Engineer: The target is KipR, an HTH-type transcriptional regulator from Bacillus subtilis: MQNKNKTVVKSMALLNLFLHKPSLTLSELVSLTGMPKTSVHRMVSSLEEMGFLSRDASGAYSLGLVFLEFGQLVADRLDIRKIAKPVMEELCREVDEAVQLIMRDGNEAIYVEKIEGTQTVRLYTAIGRRSPLYAGACARSILSFLPREEIEAYIKQTELISIGSGTITDPEKLLQEIDASVQNGYTVSYSELENYTAAIGAPIFNHERQVAAGISIAGFEARFTEDRLPYLTEKVKDAALQISRKIGYT

The starting design is a 68-residue minibinder: GEEDLKRRVARAIRKYMPGIDPADVGFEAYGNAIYLEFDFIHFRIQFDSPDPSDDELDAAIDDLARLS

The two are predicted to dock like this:
Amino acid sequence: MQNKNKTVVKSMALLNLFLHKPSLTLSELVSLTGMPKTSVHRMVSSLEEMGFLSRDASGAYSLGLVFLEFGQLVADRLDIRKIAKPVMEELCREVDEAVQLIMRDGNEAIYVEKIEGTQTVRLYTAIGRRSPLYAGACARSILSFLPREEIEAYIKQTELISIGSGTITDPEKLLQEIDASVQNGYTVSYSELENYTAAIGAPIFNHERQVAAGISIAGFEARFTEDRLPYLTEKVKDAALQISRKIGYT
Amino acid sequence: GEEDLKRRVARAIRKYMPGIDPADVGFEAYGNAIYLEFDFIHFRIQFDSPDPSDDELDAAIDDLARLS
């Protein structure tokens, strides 16, 4: 590579070996790199001094704690709320309903961001509010798109109690609703957590194609008329896809 | 203050939502908004100022009655 620093490239190639085997001896590093032993020794000694490698009592090398420091700094700026917020703001402008971002915490969903609509009278959901995963389109946008084994384990372990007049309390009906949501790519609910309410949700997927969060719109059921629903579901699905792509979903 | 606003909201509830006992309605005011809670539903009503007029309160509670 004519325009690259060969020492940097070789150093990174050596460090990448630890993606496949977390502990490697000097001899193994020499064998795997094909470099002269003296060159490998100088390289690993420098990387060790700089904190990129560490060596145990047996002399084997592993990745050093500097990578944890860098990883935490990268993780601190990968705040899904910051990534999602502009998309949520646009969705709210288009539909004028409250837009919510939720994340899973164990067997519950937690609301971590919201954008308010412009209506004088609005439903209120506090950031930090928790709900069971089975109740309402918001939380079910996470539950419905988990691996099937995990969904079935959750339903087997969970008492489905009535919270609102529309809460699904029958496990077989809940599975049917989940199956429909997977087929459609969105969730929908009427009066499941609070009477007189409607919500539409969609999953946000990460780079591993795992559900990382959910996005939803929610408001008074009277505003979610039959002729609006195709528009509303399209917009929620589009917003979820935009956020998913921003966090590496392909 | 907040106690005066609560009384005025209670009066509007009696007028527009006669099936709701104002004593059973959770009430909180913060900034330019009031927060109501009944039937396990939480509502936010946003105004342009922290001291809305009685007409503004009446319109908001009338809207709430139609939506719920």

How does it sit?

Analyst: Its third strand pairs with the target, His42, Arg44 and Gln46 making backbone hydrogen bonds to KipR's Tyr124, Arg122 and Thr120. Binder residues Phe43, Ile45, Leu64 and Leu67 cover a hydrophobic patch formed by target Val121, Leu123 and Phe220. All structures and binding changes here are computed, not measured.

Engineer: Should I expect S68T to boost binding?

Analyst: Yes, a boost is predicted. The binder's terminal residue still rests against target Tyr196, where threonine's extra methyl may improve the fit, and binder Gln46 gains contact with target Arg122. This becomes the running best.

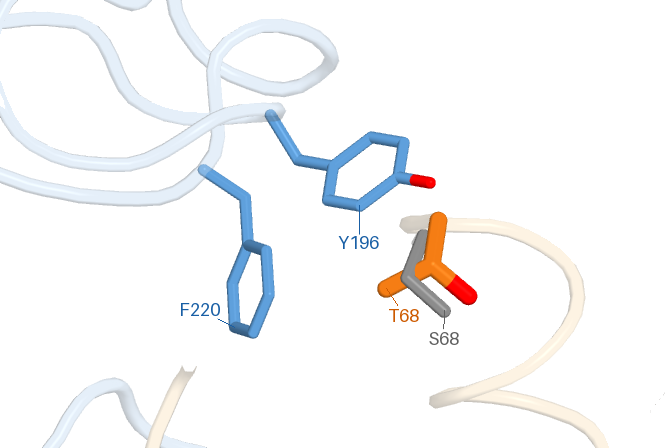
S68T beside target Tyr196 and Phe220, with the old side chain gray, the new one orange and target residues blue. Here and below, any dashes link polar atoms that lie close in one sampled model; the discussion ignores those that don't recur across predictions.

Engineer: Does D39F+L67M strengthen binding?

Analyst: No, predicted binding gets weaker. The binder's loop residue 39 now leans on target Tyr196, while helix residue 67 trades target Val121 for Arg223. Binder Ile41 loses target Asn195 and Tyr196. Either substitution could be responsible, and neither is kept.

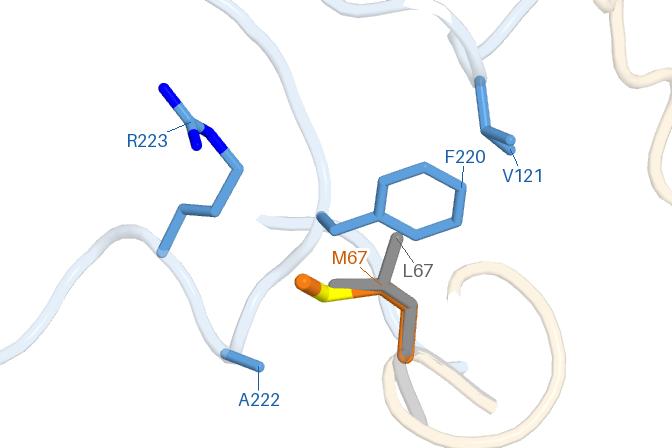
L67M with target Val121, Phe220, Ala222 and Arg223.

Engineer: Does binding get worse or better with I45L?

Analyst: Better, the predictions suggest. Both side chains reach from the third strand to target Val121, so the contacts don't explain the gain; leucine's shape may simply fit better. It joins the running best.

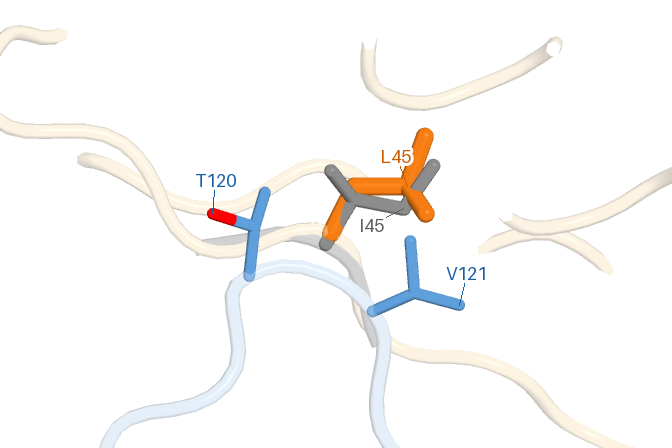
I45L near target Thr120 and Val121, with the old binder laid onto the new pose.

Engineer: Tighter or looser after R44Q?

Analyst: Tighter, as modelled. This strand position gives up a salt bridge to target Glu116 and contact with Tyr124, but keeps its backbone bond to Arg122. Neutral glutamine now lies against that arginine, so relief of charge repulsion plausibly outweighs the losses. It carries forward.

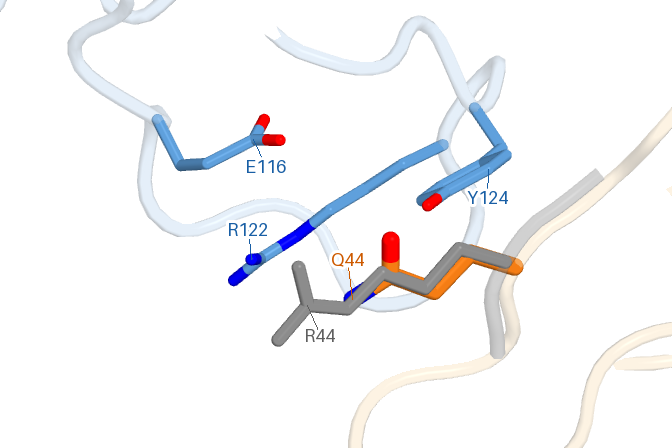
R44Q with target Glu116, Arg122 and Tyr124.

Engineer: Does Y35F+D63M improve recognition of the target?

Analyst: No, predicted recognition is essentially unaffected. Binder position 35, on the second strand, still meets target Tyr124, and 63, on the second helix, still meets target Val121. The more hydrophobic side chains find no new partners, and the running best stands.

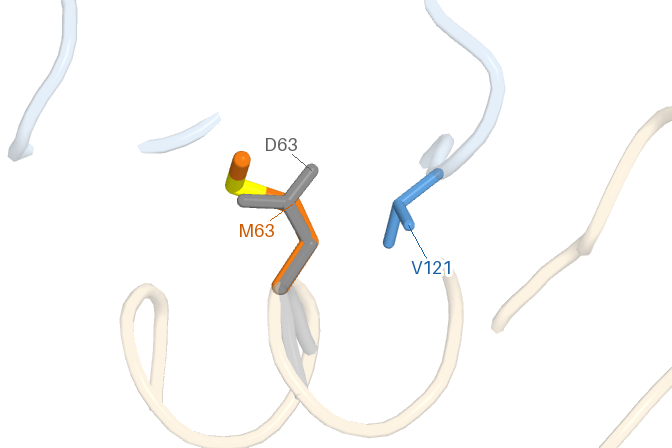
D63M beside target Val121, with the old binder laid onto the new pose.

Engineer: Does F40N compromise recognition?

Analyst: No, it is expected to stay about the same. Neither residue at this loop position holds a steady contact with KipR. Binder Ile41 loses target Glu194 and Asn195 at no apparent cost. The running best is unchanged.

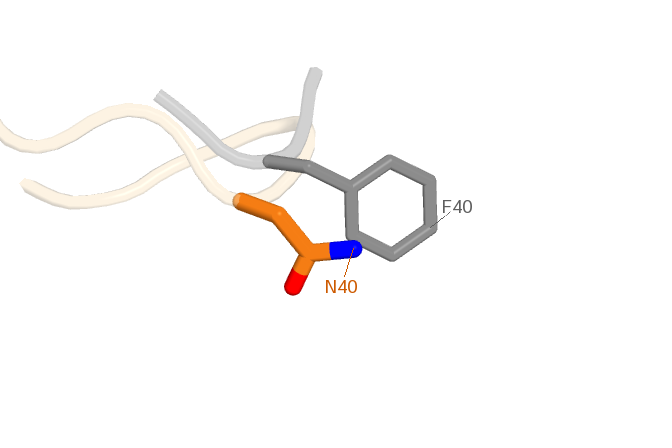
F40N, with no target residue close enough to draw.

Engineer: Should I expect a boost from F43Y+L64M?

Analyst: No, expect no real change. Strand residue 43 keeps target Phe220 but loses Leu123, while helix residue 64 stays on target Val121. Binder Gln44 gains a hydrogen bond to target Glu116, so gains and losses may cancel. The pair is set aside.

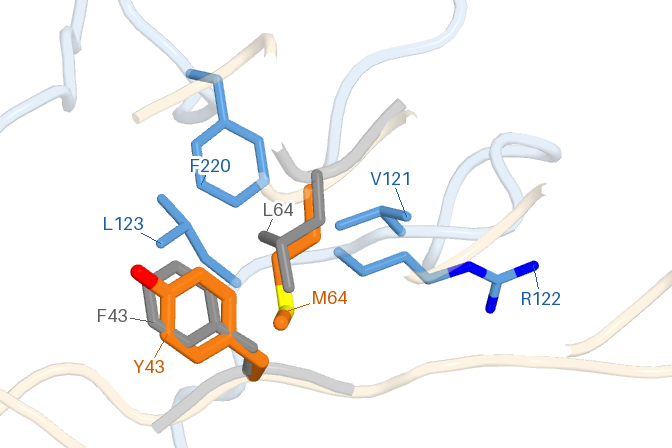
F43Y+L64M with target Val121, Arg122, Leu123 and Phe220.

Engineer: Does Y35F+F43V strengthen binding?

Analyst: Yes, it strengthens predicted binding. Binder Phe35 stays against target Tyr124, and the smaller Val43 keeps target Phe220 while losing Leu123. Binder Asp39 and Phe40 gain backbone hydrogen bonds to target Asn195, perhaps because less bulk at 43 lets their loop settle. This step isolates neither substitution, and both carry forward.

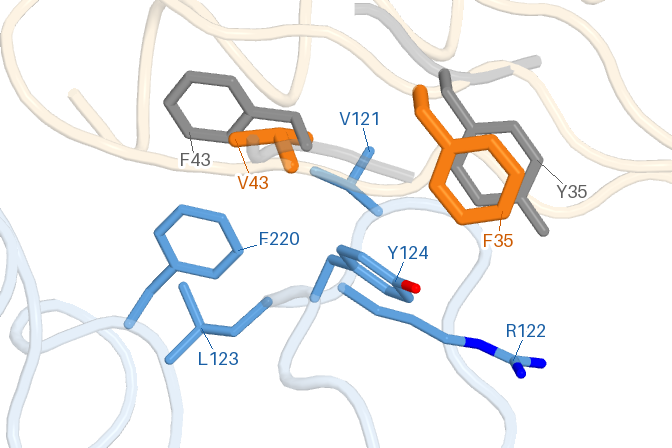
Y35F+F43V with target Val121, Leu123, Tyr124 and Phe220.

Engineer: Is binding worse or better with F40K?

Analyst: Neither, by prediction. This loop residue holds target Asn195 through its backbone, which lysine can do equally well. Binder His42 shifts its packing from target Tyr124 to Glu194. The substitution is not kept.

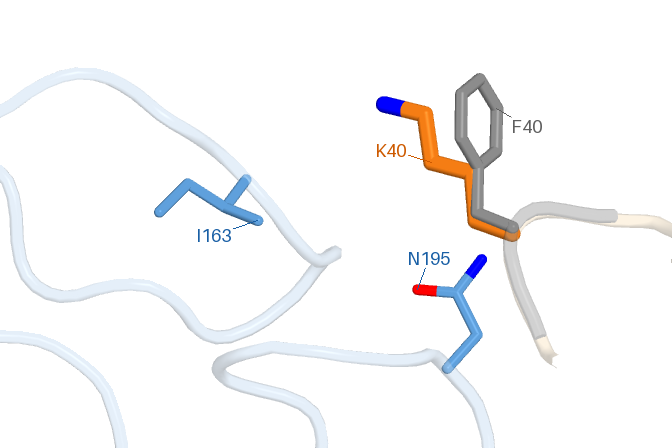
F40K near target Ile163 and Asn195.

Engineer: Tighter or looser after Y30R?

Analyst: Neither, really, as computed. The first-strand tyrosine has no stable target contact, and arginine only grazes target Tyr124, so the position looks peripheral. The running best stays.

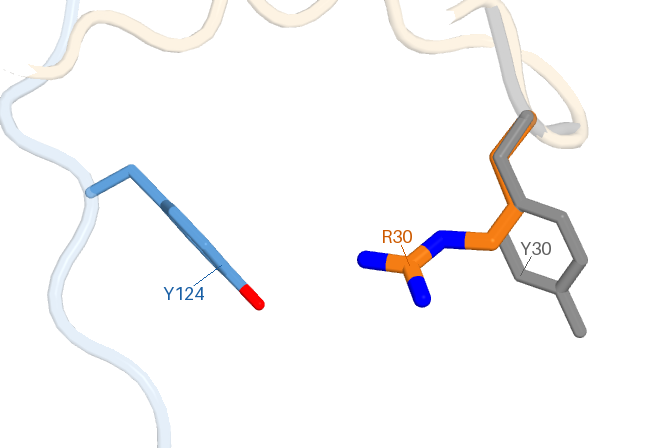
Y30R beside target Tyr124.

Engineer: Does T68V confer improved recognition?

Analyst: No, modelled recognition is about the same. Valine has much the same shape as threonine and likewise touches target Tyr196 and Phe220, suggesting the hydroxyl matters little. The binder keeps Thr68.

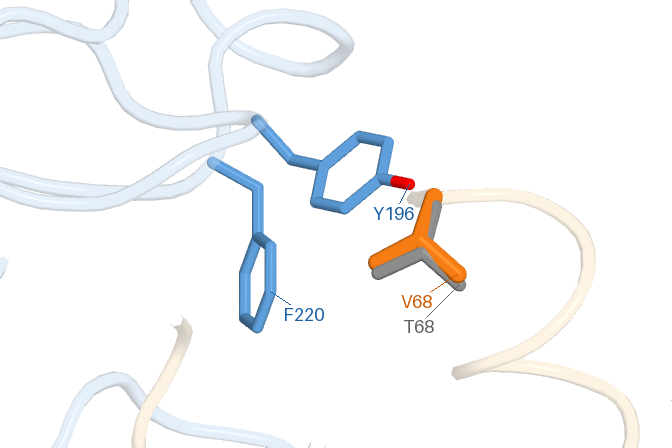
T68V with target Tyr196 and Phe220.

Engineer: Does L45Q compromise recognition?

Analyst: Yes, predicted recognition is severely compromised. Leucine sits against target Val121, whereas glutamine only brushes it and Thr120. Binder Phe47 also loses target Thr120, and binder Leu67 loses target Arg223. A polar amide probably suits this hydrophobic spot poorly, and leucine stays.

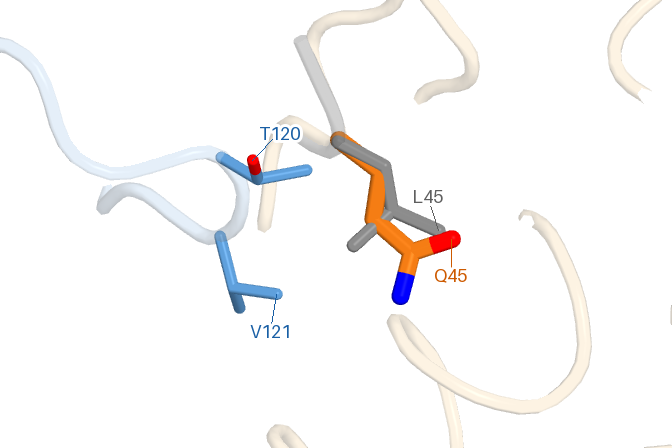
L45Q near target Thr120 and Val121.

Engineer: Should I expect H42K to boost binding?

Analyst: No, expect little change. Lysine preserves this strand position's backbone bond and packing with target Tyr124, but drops the hydrogen bonds to target Glu194, which therefore seem dispensable. Histidine remains.

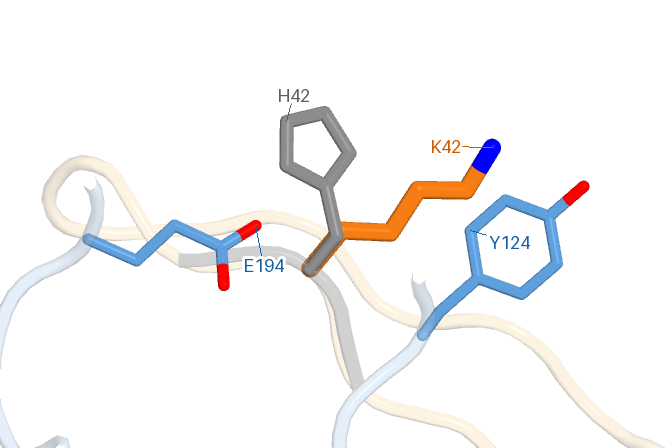
H42K with target Tyr124 and Glu194.

Engineer: Does combining Y30R+T68V strengthen binding?

Analyst: No, computed binding stays about level, as with each alone. Binder Arg30 now hydrogen-bonds to target Tyr124, and Val68 retains target Tyr196 and Phe220, but binder Phe47 loses target Thr120. Neither substitution is adopted.

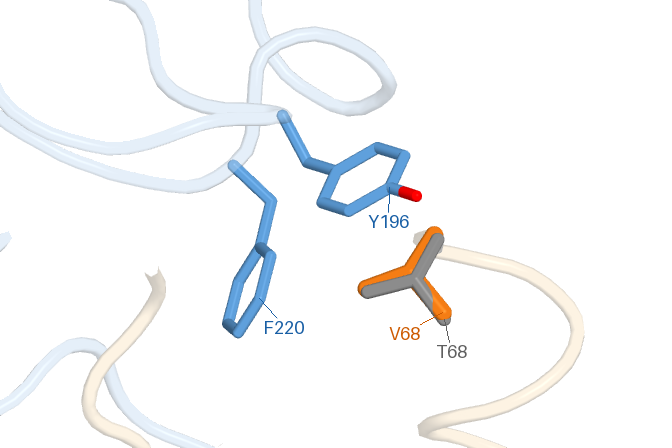
T68V beside target Tyr196 and Phe220.

Engineer: Does binding get worse or better with F40N+D63E?

Analyst: Slightly better, in the prediction. Binder Asn40 keeps the backbone bond to target Asn195 and adds a hydrogen bond to the backbone of target Ile163. Binder Glu63 stays on target Val121 and forms a salt bridge with Arg223, presumably through its longer reach. F40N alone makes no difference in an earlier design with different loop contacts, so the credit can't be divided. Both are kept.

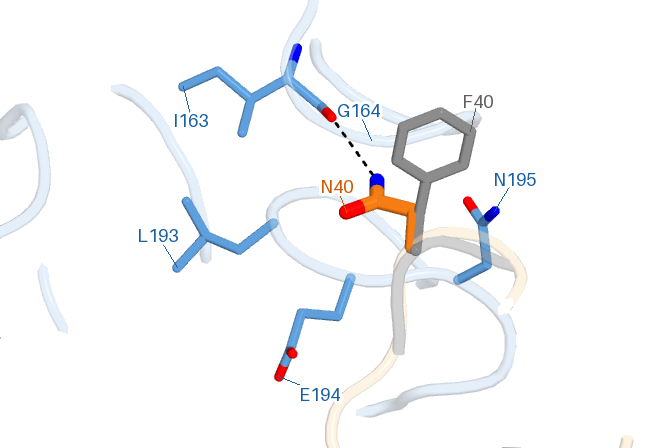
F40N with target Ile163, Gly164, Glu194 and Asn195.

Engineer: Which design is best overall?

Analyst: The one carrying Y35F+F40N+F43V+R44Q+I45L+D63E+S68T. Its interface is confidently modelled, and it is predicted to bind far better than the start: GEEDLKRRVARAIRKYMPGIDPADVGFEAYGNAIFLEFDNIHVQLQFDSPDPSDDELDAAIDELARLT

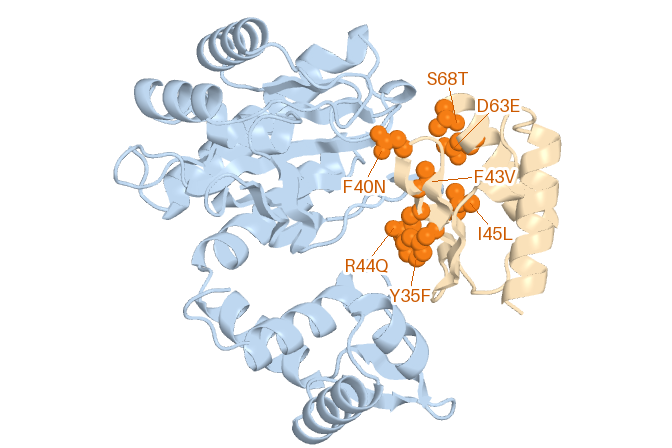
The final complex, with the target pale blue, the binder pale orange and side chains that differ from the start as orange spheres.

Engineer: What does this target want from a binder?

Analyst: The predictions favor a strand whose positions 42, 44 and 46 pair with the backbone of target Tyr124, Arg122 and Thr120, with neutral glutamine at 44. They favor hydrophobic side chains at binder positions 41, 43, 45, 64 and 67 over target Val121, Leu123 and Phe220, including leucine at 45 and a compact valine at 43 in company with Phe35.

Around that core, they favor binder Thr68 against target Tyr196, backbone bonds from loop positions 39 and 40 to target Asn195 and, slightly, binder Asn40 together with Glu63. Changes at binder positions 30 and 42 offer little. They disfavor arginine at 44 beside target Arg122, the D39F+L67M pair and, above all, a polar side chain such as glutamine at 45.